# A nanobody against an actinomycete single-stranded DNA-binding protein

Let's begin with a phenylalanine. It sits on a strand of our target, a single-stranded DNA-binding protein from Actinomycetes, offering an aromatic ring amid mostly polar and charged neighbors.

Here is the target: MSNPFNNGTIVGNAAREPKIFEHANGGATVKLNVYARNTFKNKSTGKVESEIVELTGYVADAKNLGVFGCIGAGDRVAVSYSLKTDNYTDKDGNKHYPLVARIDTVQLIDSKKESEARAARRENSADNAAANDSEEVPF

And here is the starting nanobody: QVQLVESGGGLVQPGGSLRLSCAASRSLSDFFYVGWYRQAPGKERESVASHARYFSPVYADSVKGRFTISRDNAKNTVYLQMNSLKPEDTAVYYCTTAEDDDPRLSWGQGTQVTVSS

Here is the predicted structure of the unmutated complex.
Amino acid sequence: MSNPFNNGTIVGNAAREPKIFEHANGGATVKLNVYARNTFKNKSTGKVESEIVELTGYVADAKNLGVFGCIGAGDRVAVSYSLKTDNYTDKDGNKHYPLVARIDTVQLIDSKKESEARAARRENSADNAAANDSEEVPF
Amino acid sequence: QVQLVESGGGLVQPGGSLRLSCAASRSLSDFFYVGWYRQAPGKERESVASHARYFSPVYADSVKGRFTISRDNAKNTVYLQMNSLKPEDTAVYYCTTAEDDDPRLSWGQGTQVTVSS
């Protein structure tokens, strides 16, 4: 447990592979979006919908991504995070105080075999994009 | 697509200061990542300063404490304040950006900085 005063866990499915933004010090910022399922059904559709949650993290060595390098679209992940504030002033001079979920740890719940199988289905779906992709959440 | 136009380069004496500007053709709020790279003659391009949304800026060791990256959202402009300039800072400086979902960098044309007596 990294911080007993400020921690949370989200379990869900990665929207895509993590995006990696490299820095001058050899590290990288990692962006991971996770679909987290709601506890209620949408009455119009009869389906439990998901919220997309953006989490950001950091790796000290962009050439050694660890688990982040293994995550693909639809993979089941468990993320331990902390809430941070990232204050900024927008183009109109208005000040904002958004909460940001900072990744502390990530675990890939799916096996490598399951992740690879899902990646193969995603490629096939992209090749036949007219079929079925609009009916479901990406997992 | 974004167009990035750098300005503010020039000739400066050692110990001097310059502020580079990078005007973007789109709102800076569209970009998760902004950065500055440089390339000296005969050398590979190197990252000098970068800022990913929600994190503190990151600097190369060679410029830390002397250079500062910043933004002005109202002017749609990224800056690099360069203080205590040294001859080894002589290079073409490039502004870079990346969108939220695409880490591929967009690049400006570059602006020359020459630090010499």
């Amino acid at each position: 447990m990294s911080n007993p005063f400020n921690n949370g866990t989200i379990v869900g499915n990665a929207a895509r592979e993590p995006k990696i933004f490299e820095h001058a010090n050899g590290g990288a910022t990692v962006k991971l979006n996770v679909y987290a399922r709601n506890t209620f059904k949408n009455k119009s559709t009869g389906k439990v919908e998901s919220e997309i949650v953006e989490l950001t993290g950091y790796v000290a060595d962009a050439k050694n991504l660890g688990v982040f390098g293994c995550i693909g679209a639809g993979d089941r992940v468990a993320v331990s995070y902390s809430l941070k504030t990232d204050n900024y002033t927008d183009k109109d001079g208005n000040k904002h105080y958004p909460l940001v979920a900072r990744i502390d740890t990530v675990q890939l719940i799916d096996s490598k075999k399951e992740s690879e199988a899902r990646a193969a289905r995603r490629e096939n779906s992209a090749d036949n994009a007219a079929a079925n992709d609009s009916e479901e959440v990406p997992f | 697509q974004v167009q990035l136009v750098e300005s503010g380069g020039g000739l400066v004496q050692p110990g001097g200061s310059l502020r580079l500007s990078c005007a973007a053709s789109r709102s800076l709020s569209d970009f998760f990542y902004v950065g500055w790279y440089r390339q000296a003659p005969g050398k590979e391009r190197e990252s000098v300063a970068s800022h990913a949304r929600y994190f503190s800026p990151v600097y190369a060791d060679s410029v830390k404490g002397r250079f500062t990256i910043s933004r002005d959202n109202a002017k749609n402009t990224v800056y690099l304040q360069m203080n205590s300039l040294k001859p080894e800072d002589t290079a073409v400086y490039y502004c870079t950006t990346a969108e939220d979902d695409d880490p591929r960098l967009s690049w400006g044309q570059g602006t020359q900085v020459t630090v010499s007596s």

Nothing here has been measured: the structures are computed, and every verdict on binding is inferred from them. Numbering runs sequentially along each chain, so our phenylalanine is target Phe21. We compare each mutant with the best design so far, the template, and mutations always belong to the binder.

## Phe32 to Gln and Asp102 to Phe

Phe32, in CDR1, rests against target Phe21, Thr29, Lys31 and Thr56, while Asp102, in CDR3, only grazes Phe21. The calculation strongly disfavors this pair, and no reliable pose emerges. A polar amide may suit that patch poorly, but either mutation could be responsible.

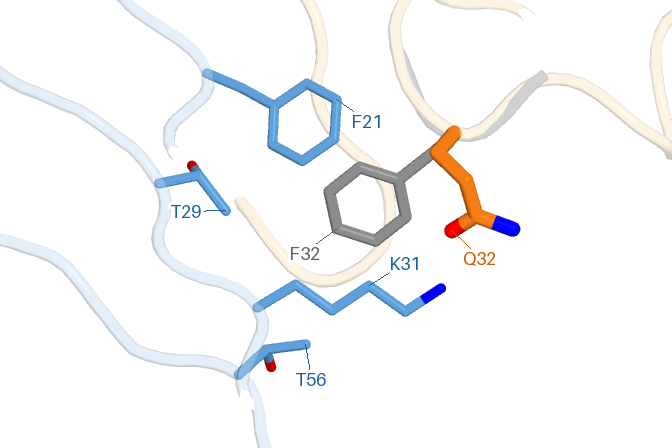
Phe32 to Gln, overlaid on the template's pose by target Phe21, Thr29, Lys31 and Thr56, with the old side chain gray, the new orange and the target blue. In every panel, a dashed line is a polar contact in that particular model; the text goes by what most predictions agree on, which may be fewer bonds.

## Tyr54 to Trp and Asp100 to Asn

CDR2's Tyr54 lies against target Thr56, Asp86 and Val100, with backbone hydrogen bonds to Asp86 and Arg102. CDR3's Asp100 makes a backbone hydrogen bond to target Lys31. The combination is predicted to be highly deleterious, leaving the pose uncertain. The larger ring might crowd its site, or the lost charge might matter.

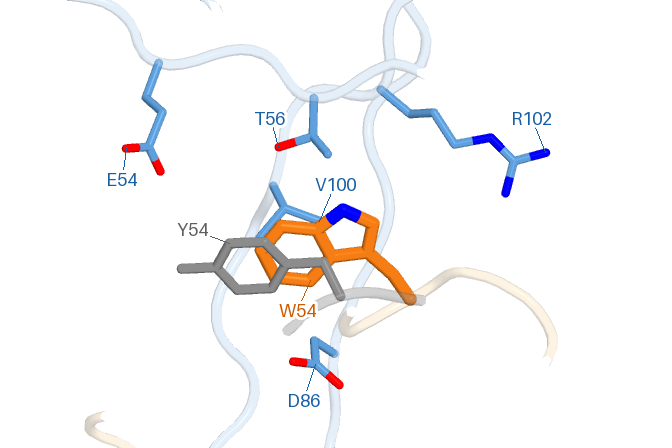
Tyr54 to Trp beside target Thr56, Asp86, Val100 and Arg102.

## Phe32 to Gly

Now we strip away just the side chain covering target Phe21, Thr29, Lys31 and Thr56. This mutant is heavily disfavored by the calculation and has no dependable pose. Glycine probably leaves a gap and loosens CDR1.

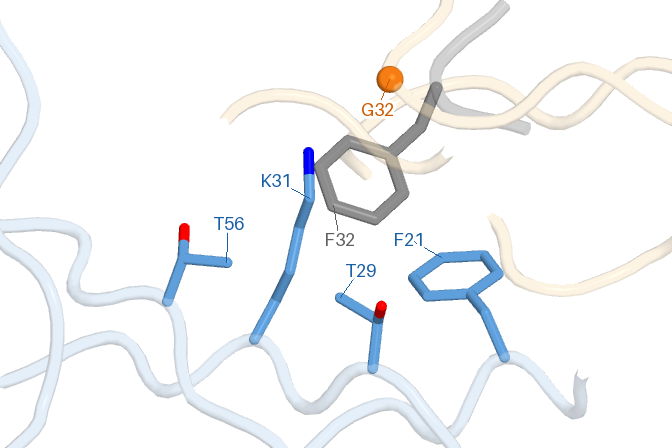
Phe32 to Gly with target Phe21, Thr29, Lys31 and Thr56.

## Ser50 to Ile

Ser50, in CDR2, hydrogen-bonds to target His23. The predicted effect is severely deleterious, and the model cannot place the nanobody with confidence. Isoleucine has no hydroxyl and is likely too bulky here.

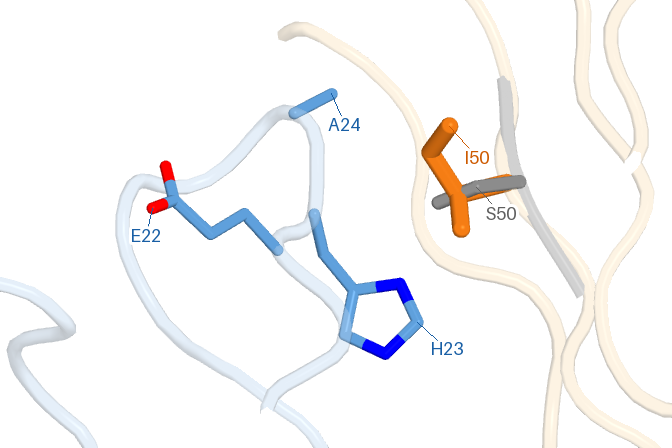
Ser50 to Ile, overlaid on the template's pose near target Glu22, His23 and Ala24.

## Val58 to Ala

Val58, also in CDR2, leans on target His23 and Asn25. The calculation favors the mutation, and this mutant becomes the template. Alanine keeps those contacts, and binder Ser50 gains a hydrogen bond to the backbone of target Ala24, although binder Asp101 loses its salt bridge to Lys31. A smaller side chain may let the target's loop settle closer.

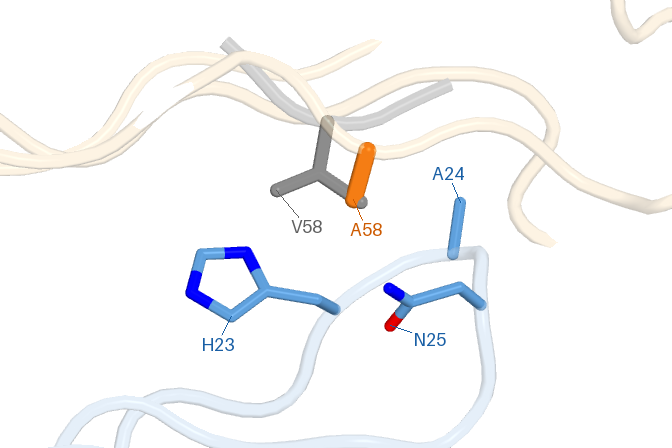
Val58 to Ala against target His23, Ala24 and Asn25.

## Tyr54 to Lys and Asp101 to Trp

Tyr54 still meets target Thr56, Asp86, Val100 and Arg102, whereas CDR3's Asp101 just brushes Lys19. Together the mutations are predicted to be very deleterious, with no trustworthy pose. Lysine may replace the ring poorly, or tryptophan may disturb CDR3.

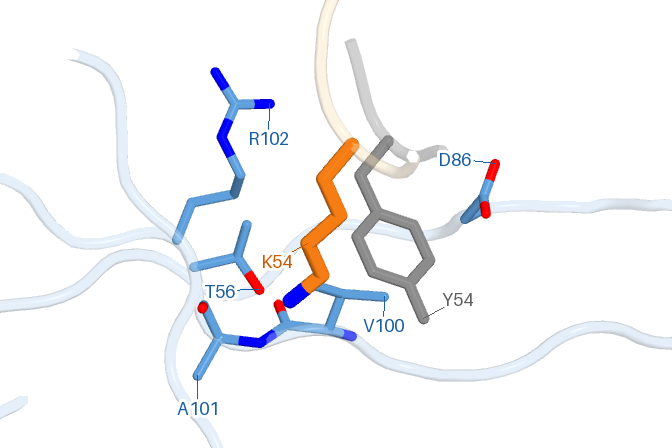
Tyr54 to Lys, overlaid on the template's pose near target Thr56, Asp86, Val100 and Arg102.

## Ser27 to Asp and Tyr33 to Leu

Both positions are in CDR1. Ser27 touches target Lys91; Tyr33 lies against Phe21 and His23 and hydrogen-bonds to the Glu22 backbone. The pair is predicted to be beneficial, so both mutations enter the template.

Asp27 stays against Lys91, a plausible charge match, though no salt bridge appears. Leu33 only skims Phe21 and Glu22. Binder Phe55 now reaches target His23, and Asp101 gains a backbone hydrogen bond to Lys19. Meanwhile, binder Ser50 loses its bond to His23, Ala58 its contact with His23, and Phe55 its contact with Gly57. The interface seems to resettle, and we cannot credit either mutation alone.

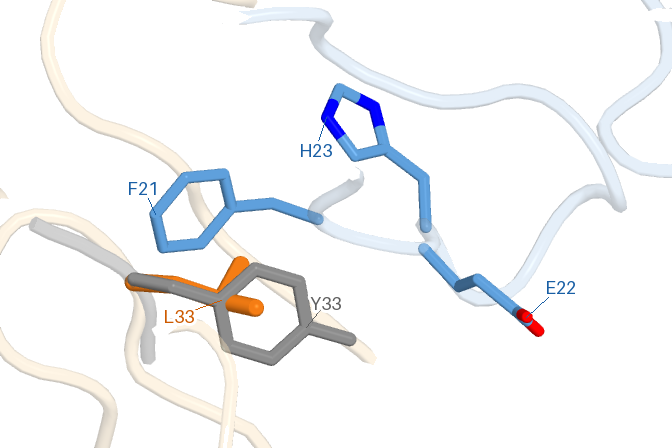
Tyr33 to Leu beside target Phe21, Glu22 and His23.

## Asp102 to Glu

Asp102 hardly reaches target Phe21. Lengthening it is predicted to be neutral, so the template stands. Glutamate is just as peripheral, and a salt bridge between binder Arg53 and target Asp86 disappears at no evident cost.

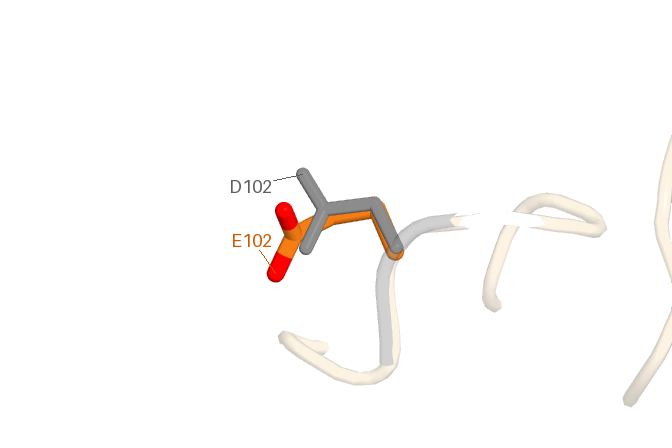
Asp102 to Glu, with no target residue close enough to draw.

## Tyr59 to Ser

Tyr59, in CDR2, makes only glancing contact with target Ala24 and Asn25. The calculation is indifferent, and we keep tyrosine. Serine grazes the same residues, while binder Ser50 gains packing against His23 and Ala24. The ring apparently contributes little.

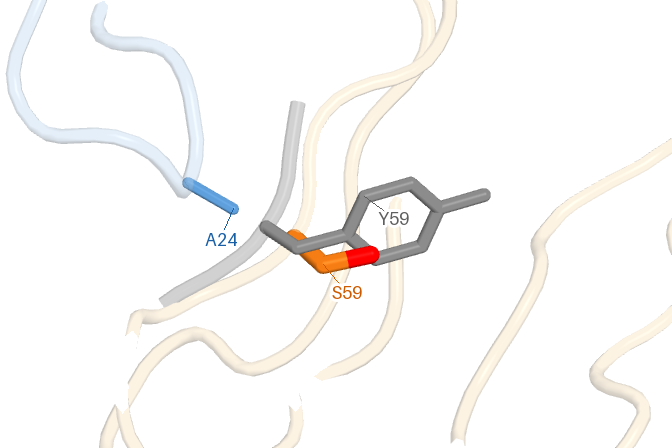
Tyr59 to Ser near target Ala24.

## Phe32 to Val

In this template, Phe32 covers target Phe21, Thr29 and Lys31. Valine comes out neutral in the prediction and is not adopted. It retains only Phe21; binder Arg53 loses its salt bridge, and Asp100 approaches the like-charged target Glu54. Some hydrophobic bulk against Phe21 may suffice, though glycine and glutamine were tried in an earlier template.

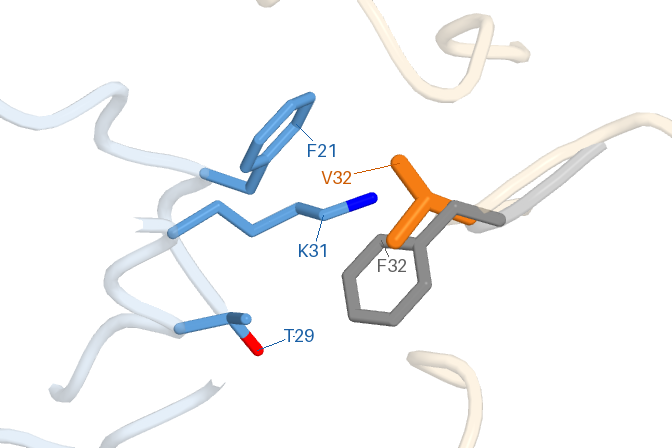
Phe32 to Val with target Phe21, Thr29 and Lys31.

## Ala52 to Asn and Asp100 to Tyr

CDR2's Ala52 lightly touches target His23 and Thr29. Asp100 now holds target Lys31 through both a backbone hydrogen bond and a salt bridge. This pair is strongly disfavored by the calculation.

Asn52 remains marginal, and Tyr100 keeps the backbone bond without the salt bridge. Binder Asp27, Ser29 and Arg53 also let go of target Lys91, Tyr88 and Asp86, respectively. The missing charge is a reasonable suspect, but it is not isolated.

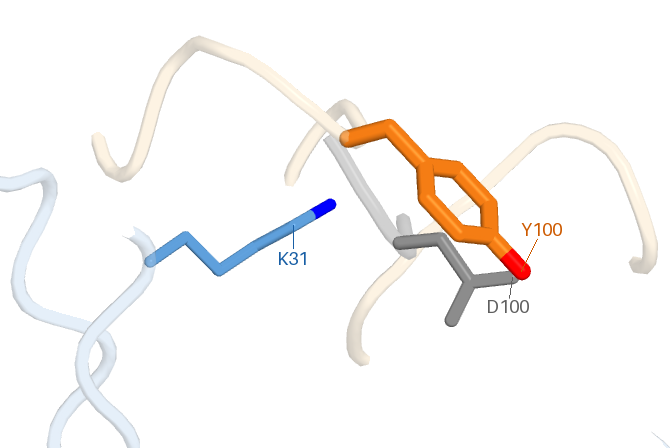
Asp100 to Tyr beside target Lys31.

## Ala58 to Val and Tyr59 to Phe

Ala58 sits against target Asn25, with Tyr59 at the fringe of Ala24 and Asn25. The prediction is deleterious, though less so than for the previous mutant. Valine regains His23 while binder Phe55 loses it, and Phe59 stays peripheral. Since alanine alone outperformed valine earlier, the extra bulk at 58 is the likelier cause.

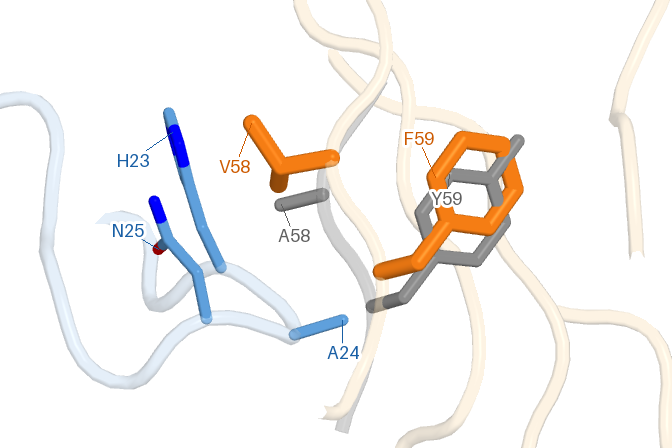
Ala58 to Val and Tyr59 to Phe near target His23, Ala24 and Asn25.

## Phe55 to Leu

CDR2's Phe55 spreads across target His23, Thr29, Thr56, Tyr58 and Arg102. Leucine is predicted to be neutral, leaving the template unchanged. It keeps just His23 and Tyr58, while binder Ser29 picks up target Asp90. The contacts do not explain why shrinking this footprint costs so little.

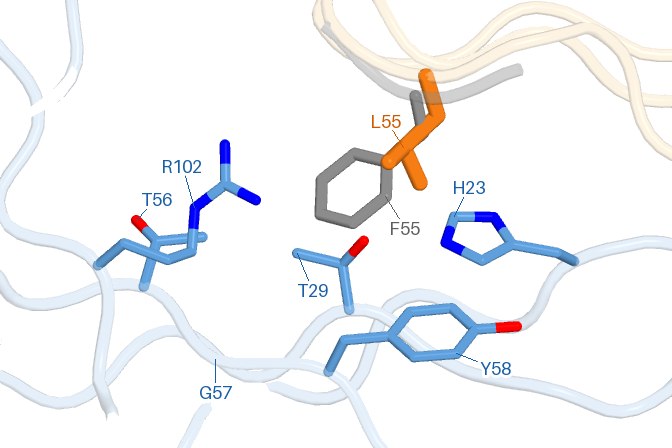
Phe55 to Leu among target His23, Thr29, Thr56, Tyr58 and Arg102.

## Arg53 to Lys and Tyr59 to Leu

Arg53, in CDR2, forms a salt bridge with target Asp86, and Tyr59 skirts Ala24 and Asn25. The calculation shows no preference, so neither mutation is kept. Lys53 scarcely reaches Asp86 and Leu59 stays on the margin, suggesting that the bridge is dispensable.

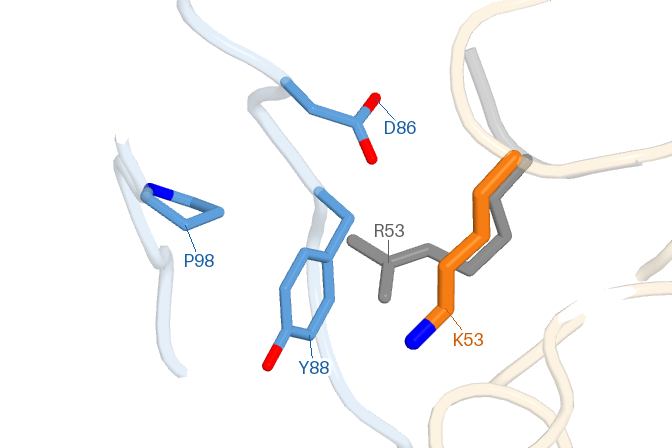
Arg53 to Lys near target Asp86, Tyr88 and Pro98.

## Leu33 to Ile and Arg53 to Lys

Leu33 brushes target Phe21 and Glu22, while Arg53 pairs with Asp86. The predicted result is neutral, and the template stays. Ile33 adds a faint touch on His23, and Lys53 has no lasting target contact. Both positions seem to tolerate conservative swaps.

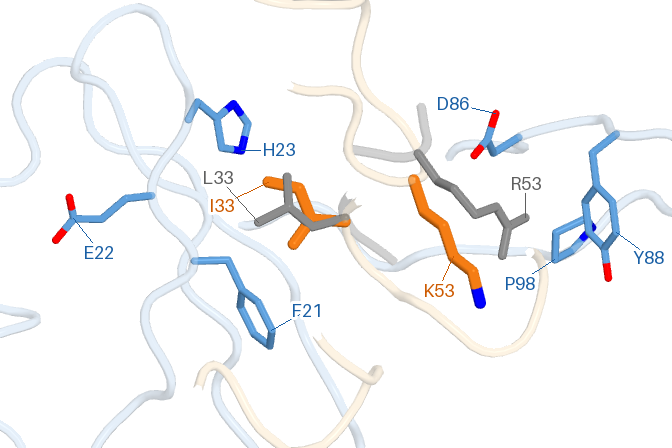
Leu33 to Ile and Arg53 to Lys, with target Phe21, Glu22, His23 and Asp86.

## Ala52 to Arg and Asp100 to Leu

Ala52 lies just within reach of target His23 and Thr29, and Asp100 pairs with Lys31. The calculation disfavors this mutant by a wide margin and finds no convincing pose. Arginine may not fit, leucine cannot form the salt bridge, and either could explain the result.

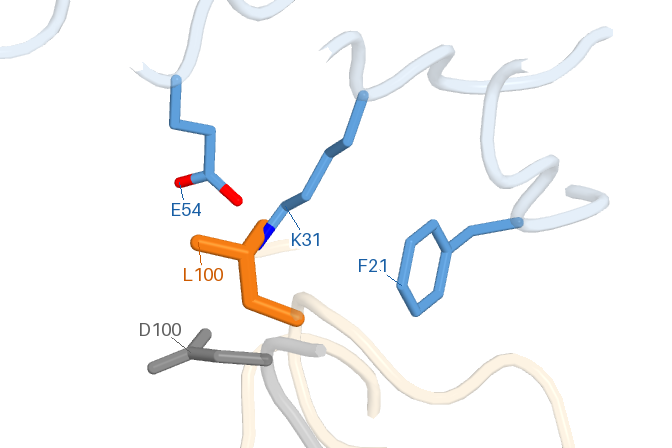
Asp100 to Leu, overlaid on the template's pose near target Phe21, Lys31 and Glu54.

## What this target wants

The best design carries Ser27 to Asp, Tyr33 to Leu and Val58 to Ala. It is predicted to be far better than the start, with moderate confidence in its interface.

Here is its sequence: QVQLVESGGGLVQPGGSLRLSCAASRDLSDFFLVGWYRQAPGKERESVASHARYFSPAYADSVKGRFTISRDNAKNTVYLQMNSLKPEDTAVYYCTTAEDDDPRLSWGQGTQVTVSS

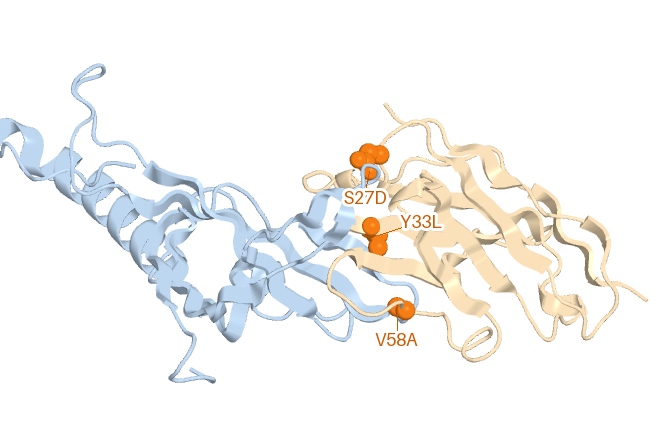
The final complex, with the target pale blue, the binder pale orange and the mutated side chains as orange spheres.

The predictions favor hydrophobic cover for target Phe21, supplied by phenylalanine or valine at binder position 32, alongside Ala98 and Pro103. Facing target His23 through Asn25, they favor small side chains: serine at 50 and alanine at 58. They also favor Asp27 and Leu33 as a pair, while leucine serves about as well as phenylalanine at 55.

Binder Asp100 against target Lys31, and Tyr54 against Asp86 and Arg102, look worth keeping, as does the small Ala52. Every mutant altering them is strongly disfavored, although none changes one alone. Binder positions 53, 59 and 102 appear more forgiving. Above all, the predictions argue against emptying position 32 or adding bulk at 50 and 58.